# Fitting a minibinder to a cofilin-1-like protein

A site that mixes hydrophobic and charged side chains poses a double problem: a binder must cover the nonpolar surface without cutting charges off from water or a partner. Here the site belonged to a cofilin-1-like protein from Eupercaria, and the binder was a helical protein of 90 residues.

Target sequence: MTSGVKCTDQVKDICKEMRVVKSDADQQKRIRLVLFKIEDSCIDVSRCVCEEELVKDGKDGFSCFQEMMVEGECCYILYDCHFDTKECRNKEELVFLTWCSDGASIKNKMCYAASKDAIKKCVGSIKHNLEMTEKVDCVNRAMFAEKLGKGIISLEGVSC

Starting binder: GLSPLEKLERALAEMDPSKASINEAYSLIDQVLAEEFANGEIDAEEVEIYKKMFPILLASHLRNKRRRRKRRRKERRRAYRALGLKPPDN

The predicted pose of the binder on its target:
């Protein structure tokens, strides 16, 4: 903590929205992924992807998540991850990822590492806090599922 | 001339996890932080934060480099066996 970087109001509002699942709301407008970037000493929303957009683009939450981890860049990702275990179907859990590509500048890596606590305060207490530097650690669903926990049999409707 | 930051980035990309290379990386980070502070890009508090963060970043970088080398060696051995050849030991 302590870089002096602050979250914008939009970041705060989106994090609050994603923490609350509204069963009676339009599920096509449900936010599935948010990409955060640091710009001008502020953490701000760079991209927000809803269920409708995933369907339109022929993608699921995991494939979109993989695309957000761009080589040479740093970002934060908040991902509403949907999966099944043998015991429980239709689980939905938030995953917070700090992505600092190994190829990103040293200054950027340090900035994102130092600013992480500011965004985590907005995200709140969630089960899954991950840090990645290479896409090989989540190249397929099985590898990513292992980071979330034991017993996951499908991720985003695709068998692991 | 390369800036200290550019020198650090090149050194990390080429780095073998030897003790001499690690000491060079720490020396370069001191130069980068001094330059960024002198340019007004970071303040004294940020210098201290970055000094605490760099060992963590360096350790992560070296782990990733070792894993990539191990993975490439494994992939190369698999390819040699698929062709019916004896893989190299390195």
């Amino acid at each position: 903590m302590t870089s002096g970087v602050k979250c914008t109001d939009q970041v705060k509002d989106i994090c609050k929205e994603m923490r609350v699942v509204k069963s009676d709301a339009d599920q096509q407008k449900r936010i599935r992924l948010v990409l955060f970037k640091i710009e001008d000493s502020c953490i701000d929303v760079s991209r927000c992807v809803c269920e409708e957009e995933l369907v339109k683009d022929g993608k699921d939450g995991f494939s979109c998540f993989q695309e957000m981890m761009v080589e040479g860049e740093c970002c934060y990702i908040l991902y509403d991850c949907h999966f099944d275990t043998k015991e429980c179907r239709n689980k939905e859990e938030l995953v917070f990822l700090t992505w600092c590509s190994d190829g990103a500048s040293i200054k950027n890596k340090m900035c994102y590492a130092a600013s992480k606590d500011a965004i985590k305060k907005c995200v709140g207490s969630i089960k899954h806090n991950l840090e990645m530097t290479e896409k090989v650690d989540c190249v397929n669903r099985a590898m990513f599922a292992e980071k979330l926990g034991k017993g996951i049999i499908s991720l985003e409707g695709v068998s692991c | 001339g390369l800036s200290p930051l550019e020198k650090l980035e090149r050194a990390l990309a080429e780095m073998d996890p030897s003790k001499a290379s690690i000491n060079e990386a720490y020396s370069l980070i001191d130069q980068v932080l001094a330059e960024e502070f002198a340019n007004g890009e970071i303040d004294a508090e940020e210098v201290e934060i970055y000094k605490k963060m760099f060992p963590i970043l360096l350790a992560s970088h070296l782990r990733n480099k070792r894993r990539r080398r191990k993975r490439r060696r494994k992939e190369r051995r698999r390819a040699y066996r698929a062709l019916g050849l004896k893989p190299p030991d390195n």

Every structure and outcome below came from computation, not from an assay. Each candidate was made from the best design so far, the incumbent, and compared with it. Residues belong to the binder unless marked as the target's.

## 1. S21A, N64T, L83A and D89N

The binder bearing S21A, N64T, L83A and D89N was predicted to far outperform the starting design, and it became the incumbent. In helix 3, N64 had hydrogen-bonded to target T133. Threonine, which pairs a hydroxyl with a methyl group, kept that bond and also packed against target D102 and E134. The other substituted positions made no lasting target contact. Elsewhere, E9 gained packing against target I106, while F54 lost target M110. N64T was the likeliest contributor, but it was not tested alone.

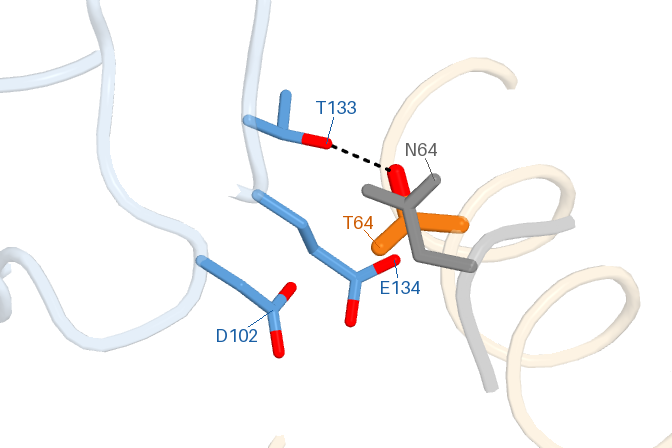
N64T beside target D102, T133 and E134, with the old side chain gray, the new one orange and target residues blue. Here and below, any dashes link polar atoms that lie close in one sampled model; only those that persist from model to model count as bonds in the text.

## 2. E46Q

With E46Q in place, predicted binding was stronger than for the incumbent. E46, in helix 3, had lacked a steady partner, whereas glutamine hydrogen-bonded to the backbone of target S3. Y50 also gained contact with target C111. An amide can donate a hydrogen bond where a carboxylate cannot, which may have helped in this particular design. The substitution was kept.

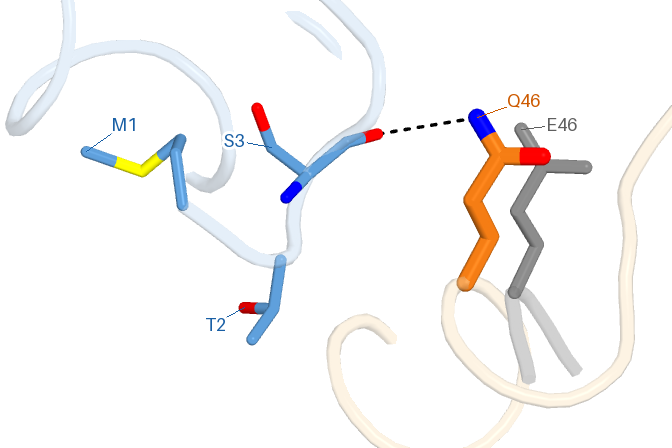
E46Q near target M1, T2 and S3.

## 3. M53I

M53I raised the computed affinity and was carried forward. Methionine in helix 3 had rested against target A113 and A114. Isoleucine retained both and added target M1 and M110. Its branched, less flexible side chain apparently fitted this nonpolar patch more fully.

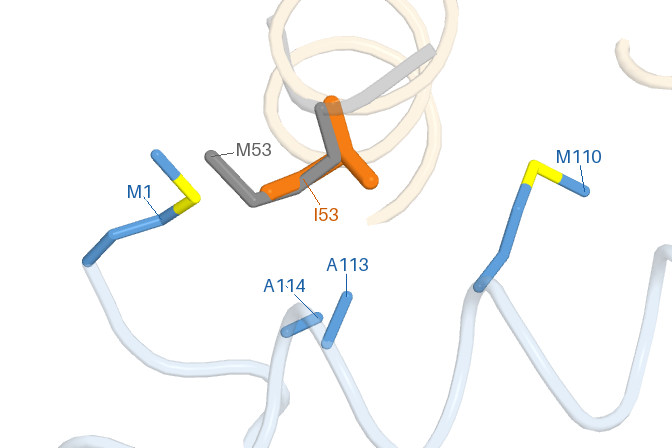
M53I among target M1, M110, A113 and A114.

## 4. L8I, L12Y, F54Y and R71K

The candidate bearing L8I, L12Y, F54Y and R71K fell far short of the incumbent in the prediction and was discarded. L8 and L12 in helix 1, and F54 in helix 3, had all touched target I106. R71 had formed a salt bridge with target E134 and lain against target V136. The variant could not be placed reliably, so its contacts were unknown. Crowding around target I106 and lysine's shorter reach were both possible causes.

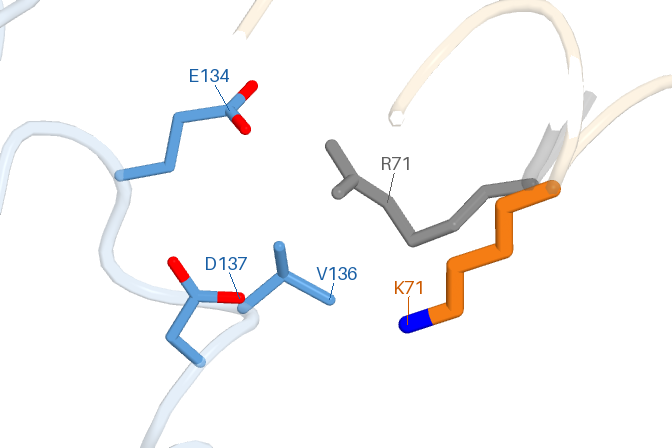
R71K near target E134, V136 and D137, with the variant laid onto the earlier design's pose.

## 5. E9L, I53T, H61V and R67N

With E9L, I53T, H61V and R67N in place, modelled binding was far weaker, and the incumbent stood. E9 had hydrogen-bonded to the backbone of target I106, H61 had hydrogen-bonded to target D102, and R67 had paired with target D137. The substitutions removed those bonding groups or charges and put a smaller, polar residue at the hydrophobic position 53. No trustworthy binding arrangement emerged, so the loss could not be traced to any one change.

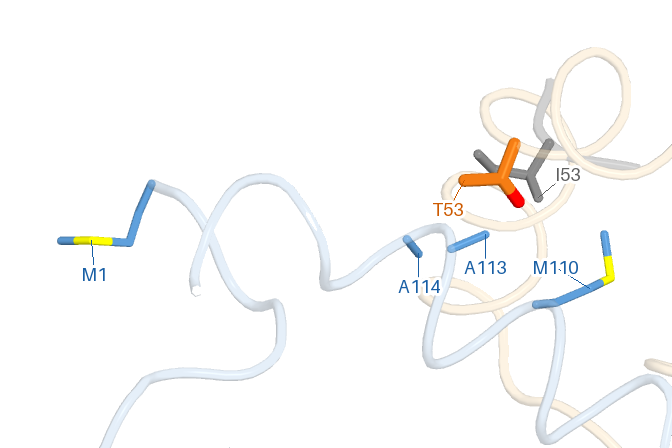
I53T with target M1, M110, A113 and A114.

## 6. E36I

E36I left the predicted affinity about unchanged and was not adopted. E36, in helix 2, had packed against target K107 and formed a salt bridge with it, whereas isoleucine only grazed it. E41, in a loop, took up a salt bridge to the same lysine, perhaps compensating.

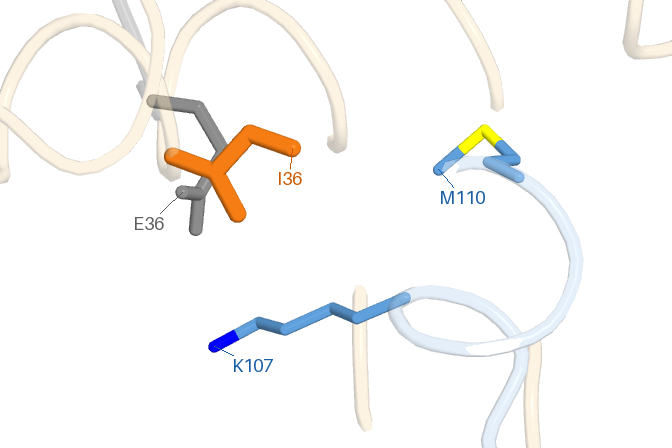
E36I beside target K107 and M110.

## 7. L12V, I49N, L57E and T64H

The binder bearing L12V, I49N, L57E and T64H was computed to underperform the incumbent by a wide margin and was dropped. The shorter V12 scarcely reached target I106. In helix 3, E57 kept target A113 but lost target K109 and M110, and H64 retained only packing against target T133. N49 preserved its contacts with target M1, T2 and S3 and added a hydrogen bond to the target T2 backbone. Lost packing and a charge introduced beside nonpolar surface probably outweighed that gain, although the effects were not separated.

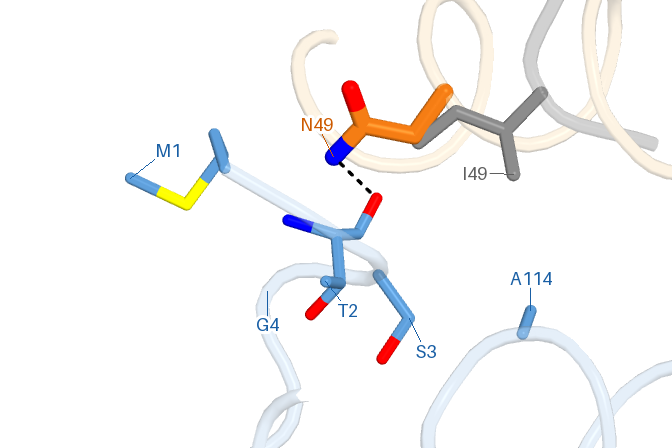
I49N with target M1, T2, S3, G4 and A114.

## 8. Q46E, I53K, T64L and R68K

With Q46E, I53K, T64L and R68K in place, expected binding was far weaker, and none was retained. K53 found a salt bridge with target D117 but gave up the whole hydrophobic patch that isoleucine had covered. E46 traded the bond to target S3 for contact with target G4. L64, having no hydroxyl, lost the bond to target T133, and K68 kept a salt bridge with target D102 but not with target E134. The new ion pair seemingly could not repay these combined losses.

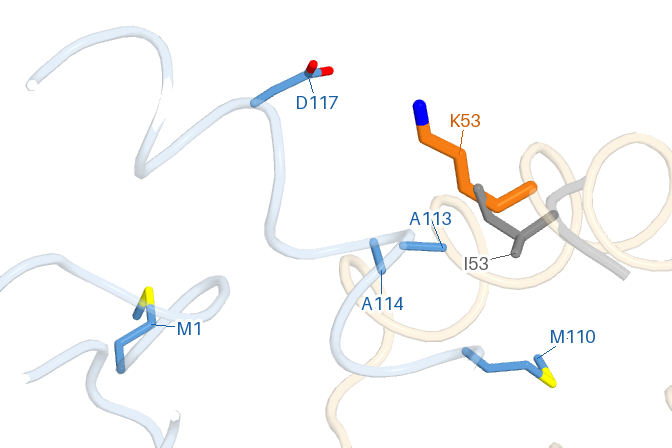
I53K with target M1, M110, A113, A114 and D117.

## 9. F54Y

F54Y lowered the predicted affinity, so phenylalanine stayed. Both rings packed against target I106, and the contacts did not explain the difference. One possibility was the cost of placing a hydroxyl in nonpolar surroundings without a bonding partner.

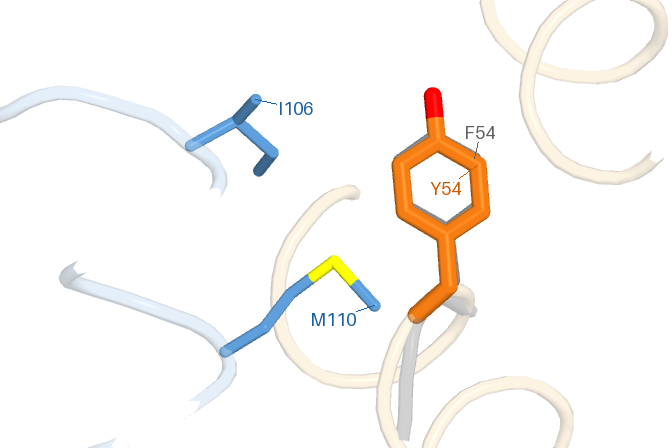
F54Y beside target I106 and M110.

## 10. R71F

The binder bearing R71F was predicted to perform far worse than the incumbent and was set aside. In helix 3, arginine had supplied both a salt bridge to target E134 and packing against target V136. Phenylalanine held no persistent contact, even with the valine. This position appeared to need a long, positively charged side chain more than hydrophobic bulk.

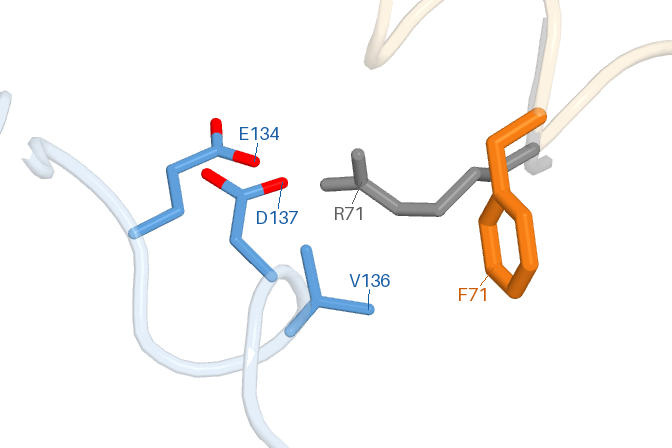
R71F near target E134, V136 and D137.

## 11. R68T

With R68T in place, computed binding was weaker than for the incumbent, and arginine remained. R68, a helical turn from R71, had formed salt bridges with target D102 and E134. Threonine offered only a hydrogen bond to target E134, presumably a poor exchange for a charge that spanned both acids.

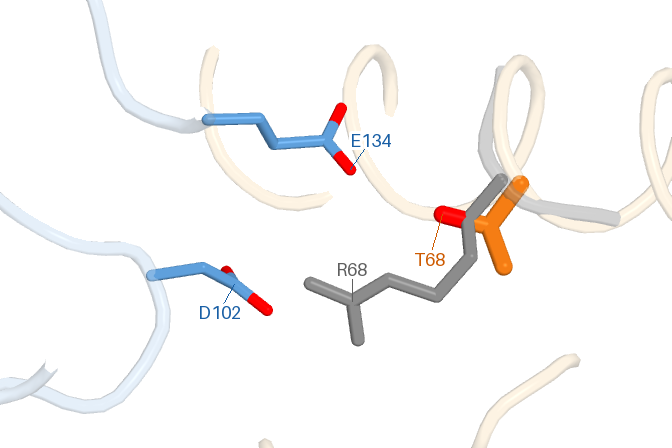
R68T with target D102 and E134.

## 12. L57V

L57V raised the modelled affinity, and this candidate became the incumbent. Leucine had touched target K109, M110 and A113. Valine gave up the alanine, while F54 gained contact with target M110. The smaller side chain may have let its neighbour settle against the methionine while keeping the region nonpolar.

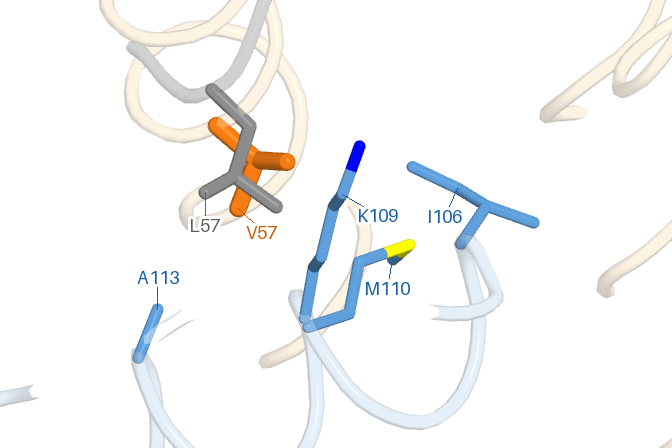
L57V among target I106, K109, M110 and A113.

## 13. Q46E

The binder bearing Q46E performed like the incumbent in the prediction, and glutamine was retained. Glutamate replaced the bond to the target S3 backbone with another hydrogen bond to that serine, while I49 lost target M1, T2 and S3. Reversing candidate 2 thus carried no evident cost, suggesting that glutamine's advantage depended on the surrounding sequence.

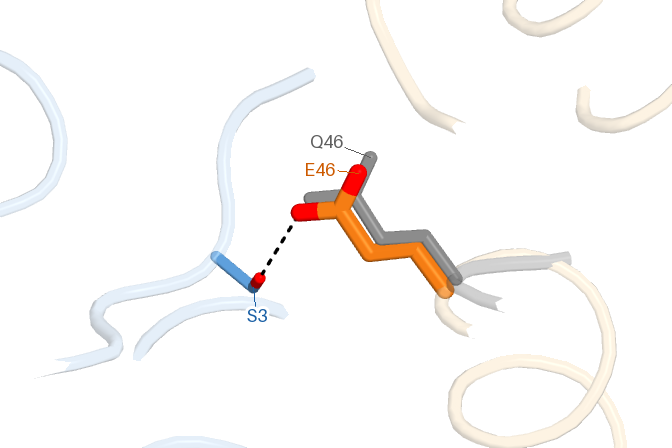
Q46E beside target S3.

## 14. Y50N, K52A, T64L and R67P

With Y50N, K52A, T64L and R67P in place, predicted binding was far weaker, and the candidate was rejected. Y50 had covered target S3, M110 and A114, but asparagine reached only the methionine. A52 lost target M1, L64 merely brushed target D102, and P67 lost the salt bridge to target D137. The binder also shifted on the target. Proline may have distorted helix 3, which carried all these substitutions, but reduced packing was also a plausible cause.

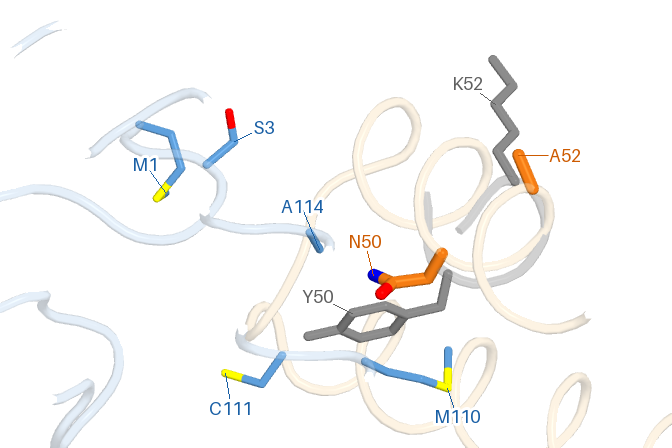
Y50N and K52A with target M1, S3, M110, C111 and A114.

## 15. R67E

R67E kept the computed affinity about the same and was not carried forward. Reversing the charge removed the salt bridge to target D137 and left E67 without a steady partner, while H61 gained a hydrogen bond to target D102. Either the bridge contributed little or the new bond offset its loss.

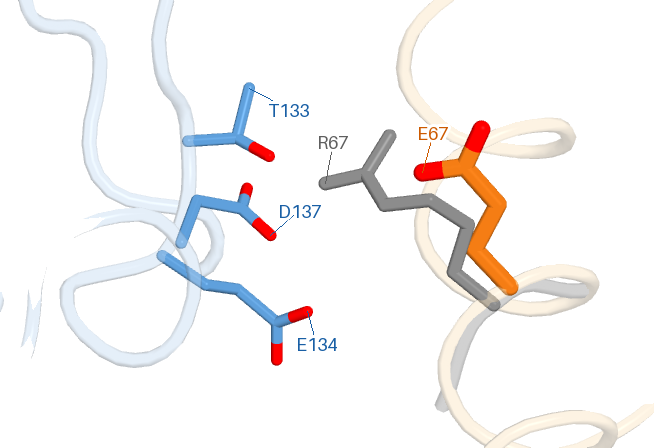
R67E near target T133, E134 and D137.

## 16. T64Q

The binder bearing T64Q was predicted to underperform the incumbent, so threonine stayed. Glutamine packed against target D102 and T133, but it lost target E134 and moved its hydrogen bond from target T133 to target K109. Farther away, L8 lost target I106, and K52 and I53 lost target M1, although other contacts formed. The longer side chain may have disturbed the fit along the interface.

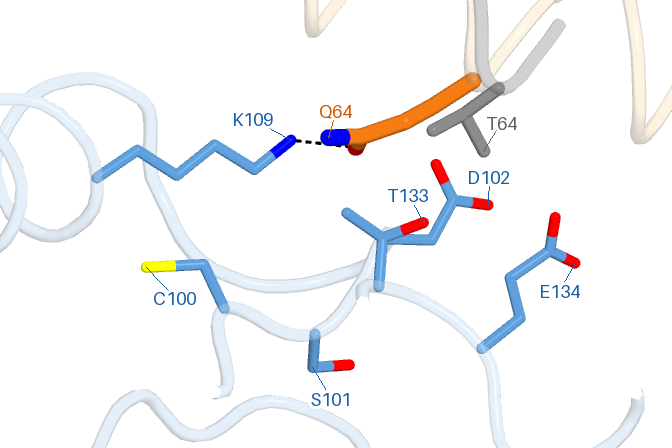
T64Q with target D102, K109, T133 and E134 among the residues drawn.

## 17. Q46M

With Q46M in place, expected binding was about the same as for the incumbent, which was kept. Methionine lay against target S3 instead of bonding to its backbone. I49 lost target T2, and K52 and I53 lost target M1. A hydrogen bond from position 46 therefore seemed dispensable in this design.

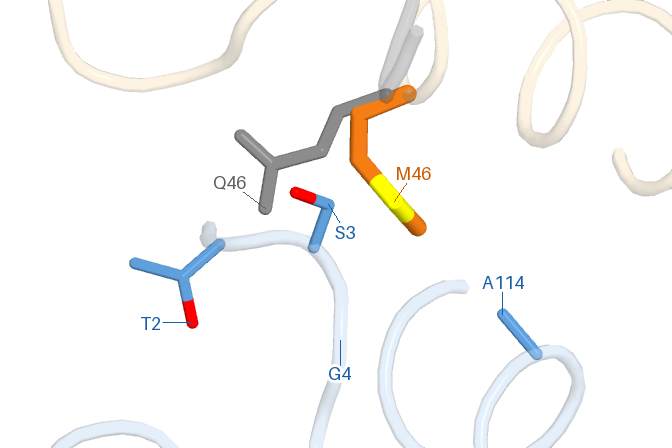
Q46M near target T2, S3, G4 and A114.

## What the target favored

The best design carried S21A, E46Q, M53I, L57V, N64T, L83A and D89N. It was predicted to bind far better than the starting binder, with a confidently modelled interface.

Final binder: GLSPLEKLERALAEMDPSKAAINEAYSLIDQVLAEEFANGEIDAEQVEIYKKIFPIVLASHLRTKRRRRKRRRKERRRAYRAAGLKPPNN

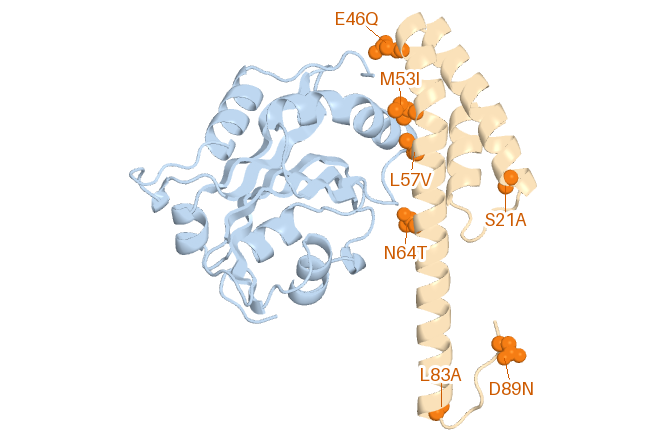
The whole final complex, with the target pale blue, the binder pale orange and side chains that differ from the start as orange spheres.

The predictions favored a closely fitted nonpolar center. Isoleucine at 53 covered target M1, M110, A113 and A114, valine surpassed leucine at 57, and phenylalanine surpassed tyrosine at 54. L8, E9 and L12 met target I106, while I49 and Y50 reached the target's N-terminal residues, although these positions were changed only in combinations.

At the acidic patch of target D102 and E134, the predictions favored a compact, polar threonine at 64 and long, positively charged arginines at 68 and 71. Positions 36, 46 and 67 were more tolerant, showing that a modelled salt bridge or hydrogen bond need not be essential.

The predictions argued against replacing R68 with a short neutral residue, replacing R71 with phenylalanine, lengthening T64 to glutamine or adding a hydroxyl to F54. Less certainly, because other substitutions accompanied them, they also disfavored polar or charged residues at 53 and 57 and proline within helix 3.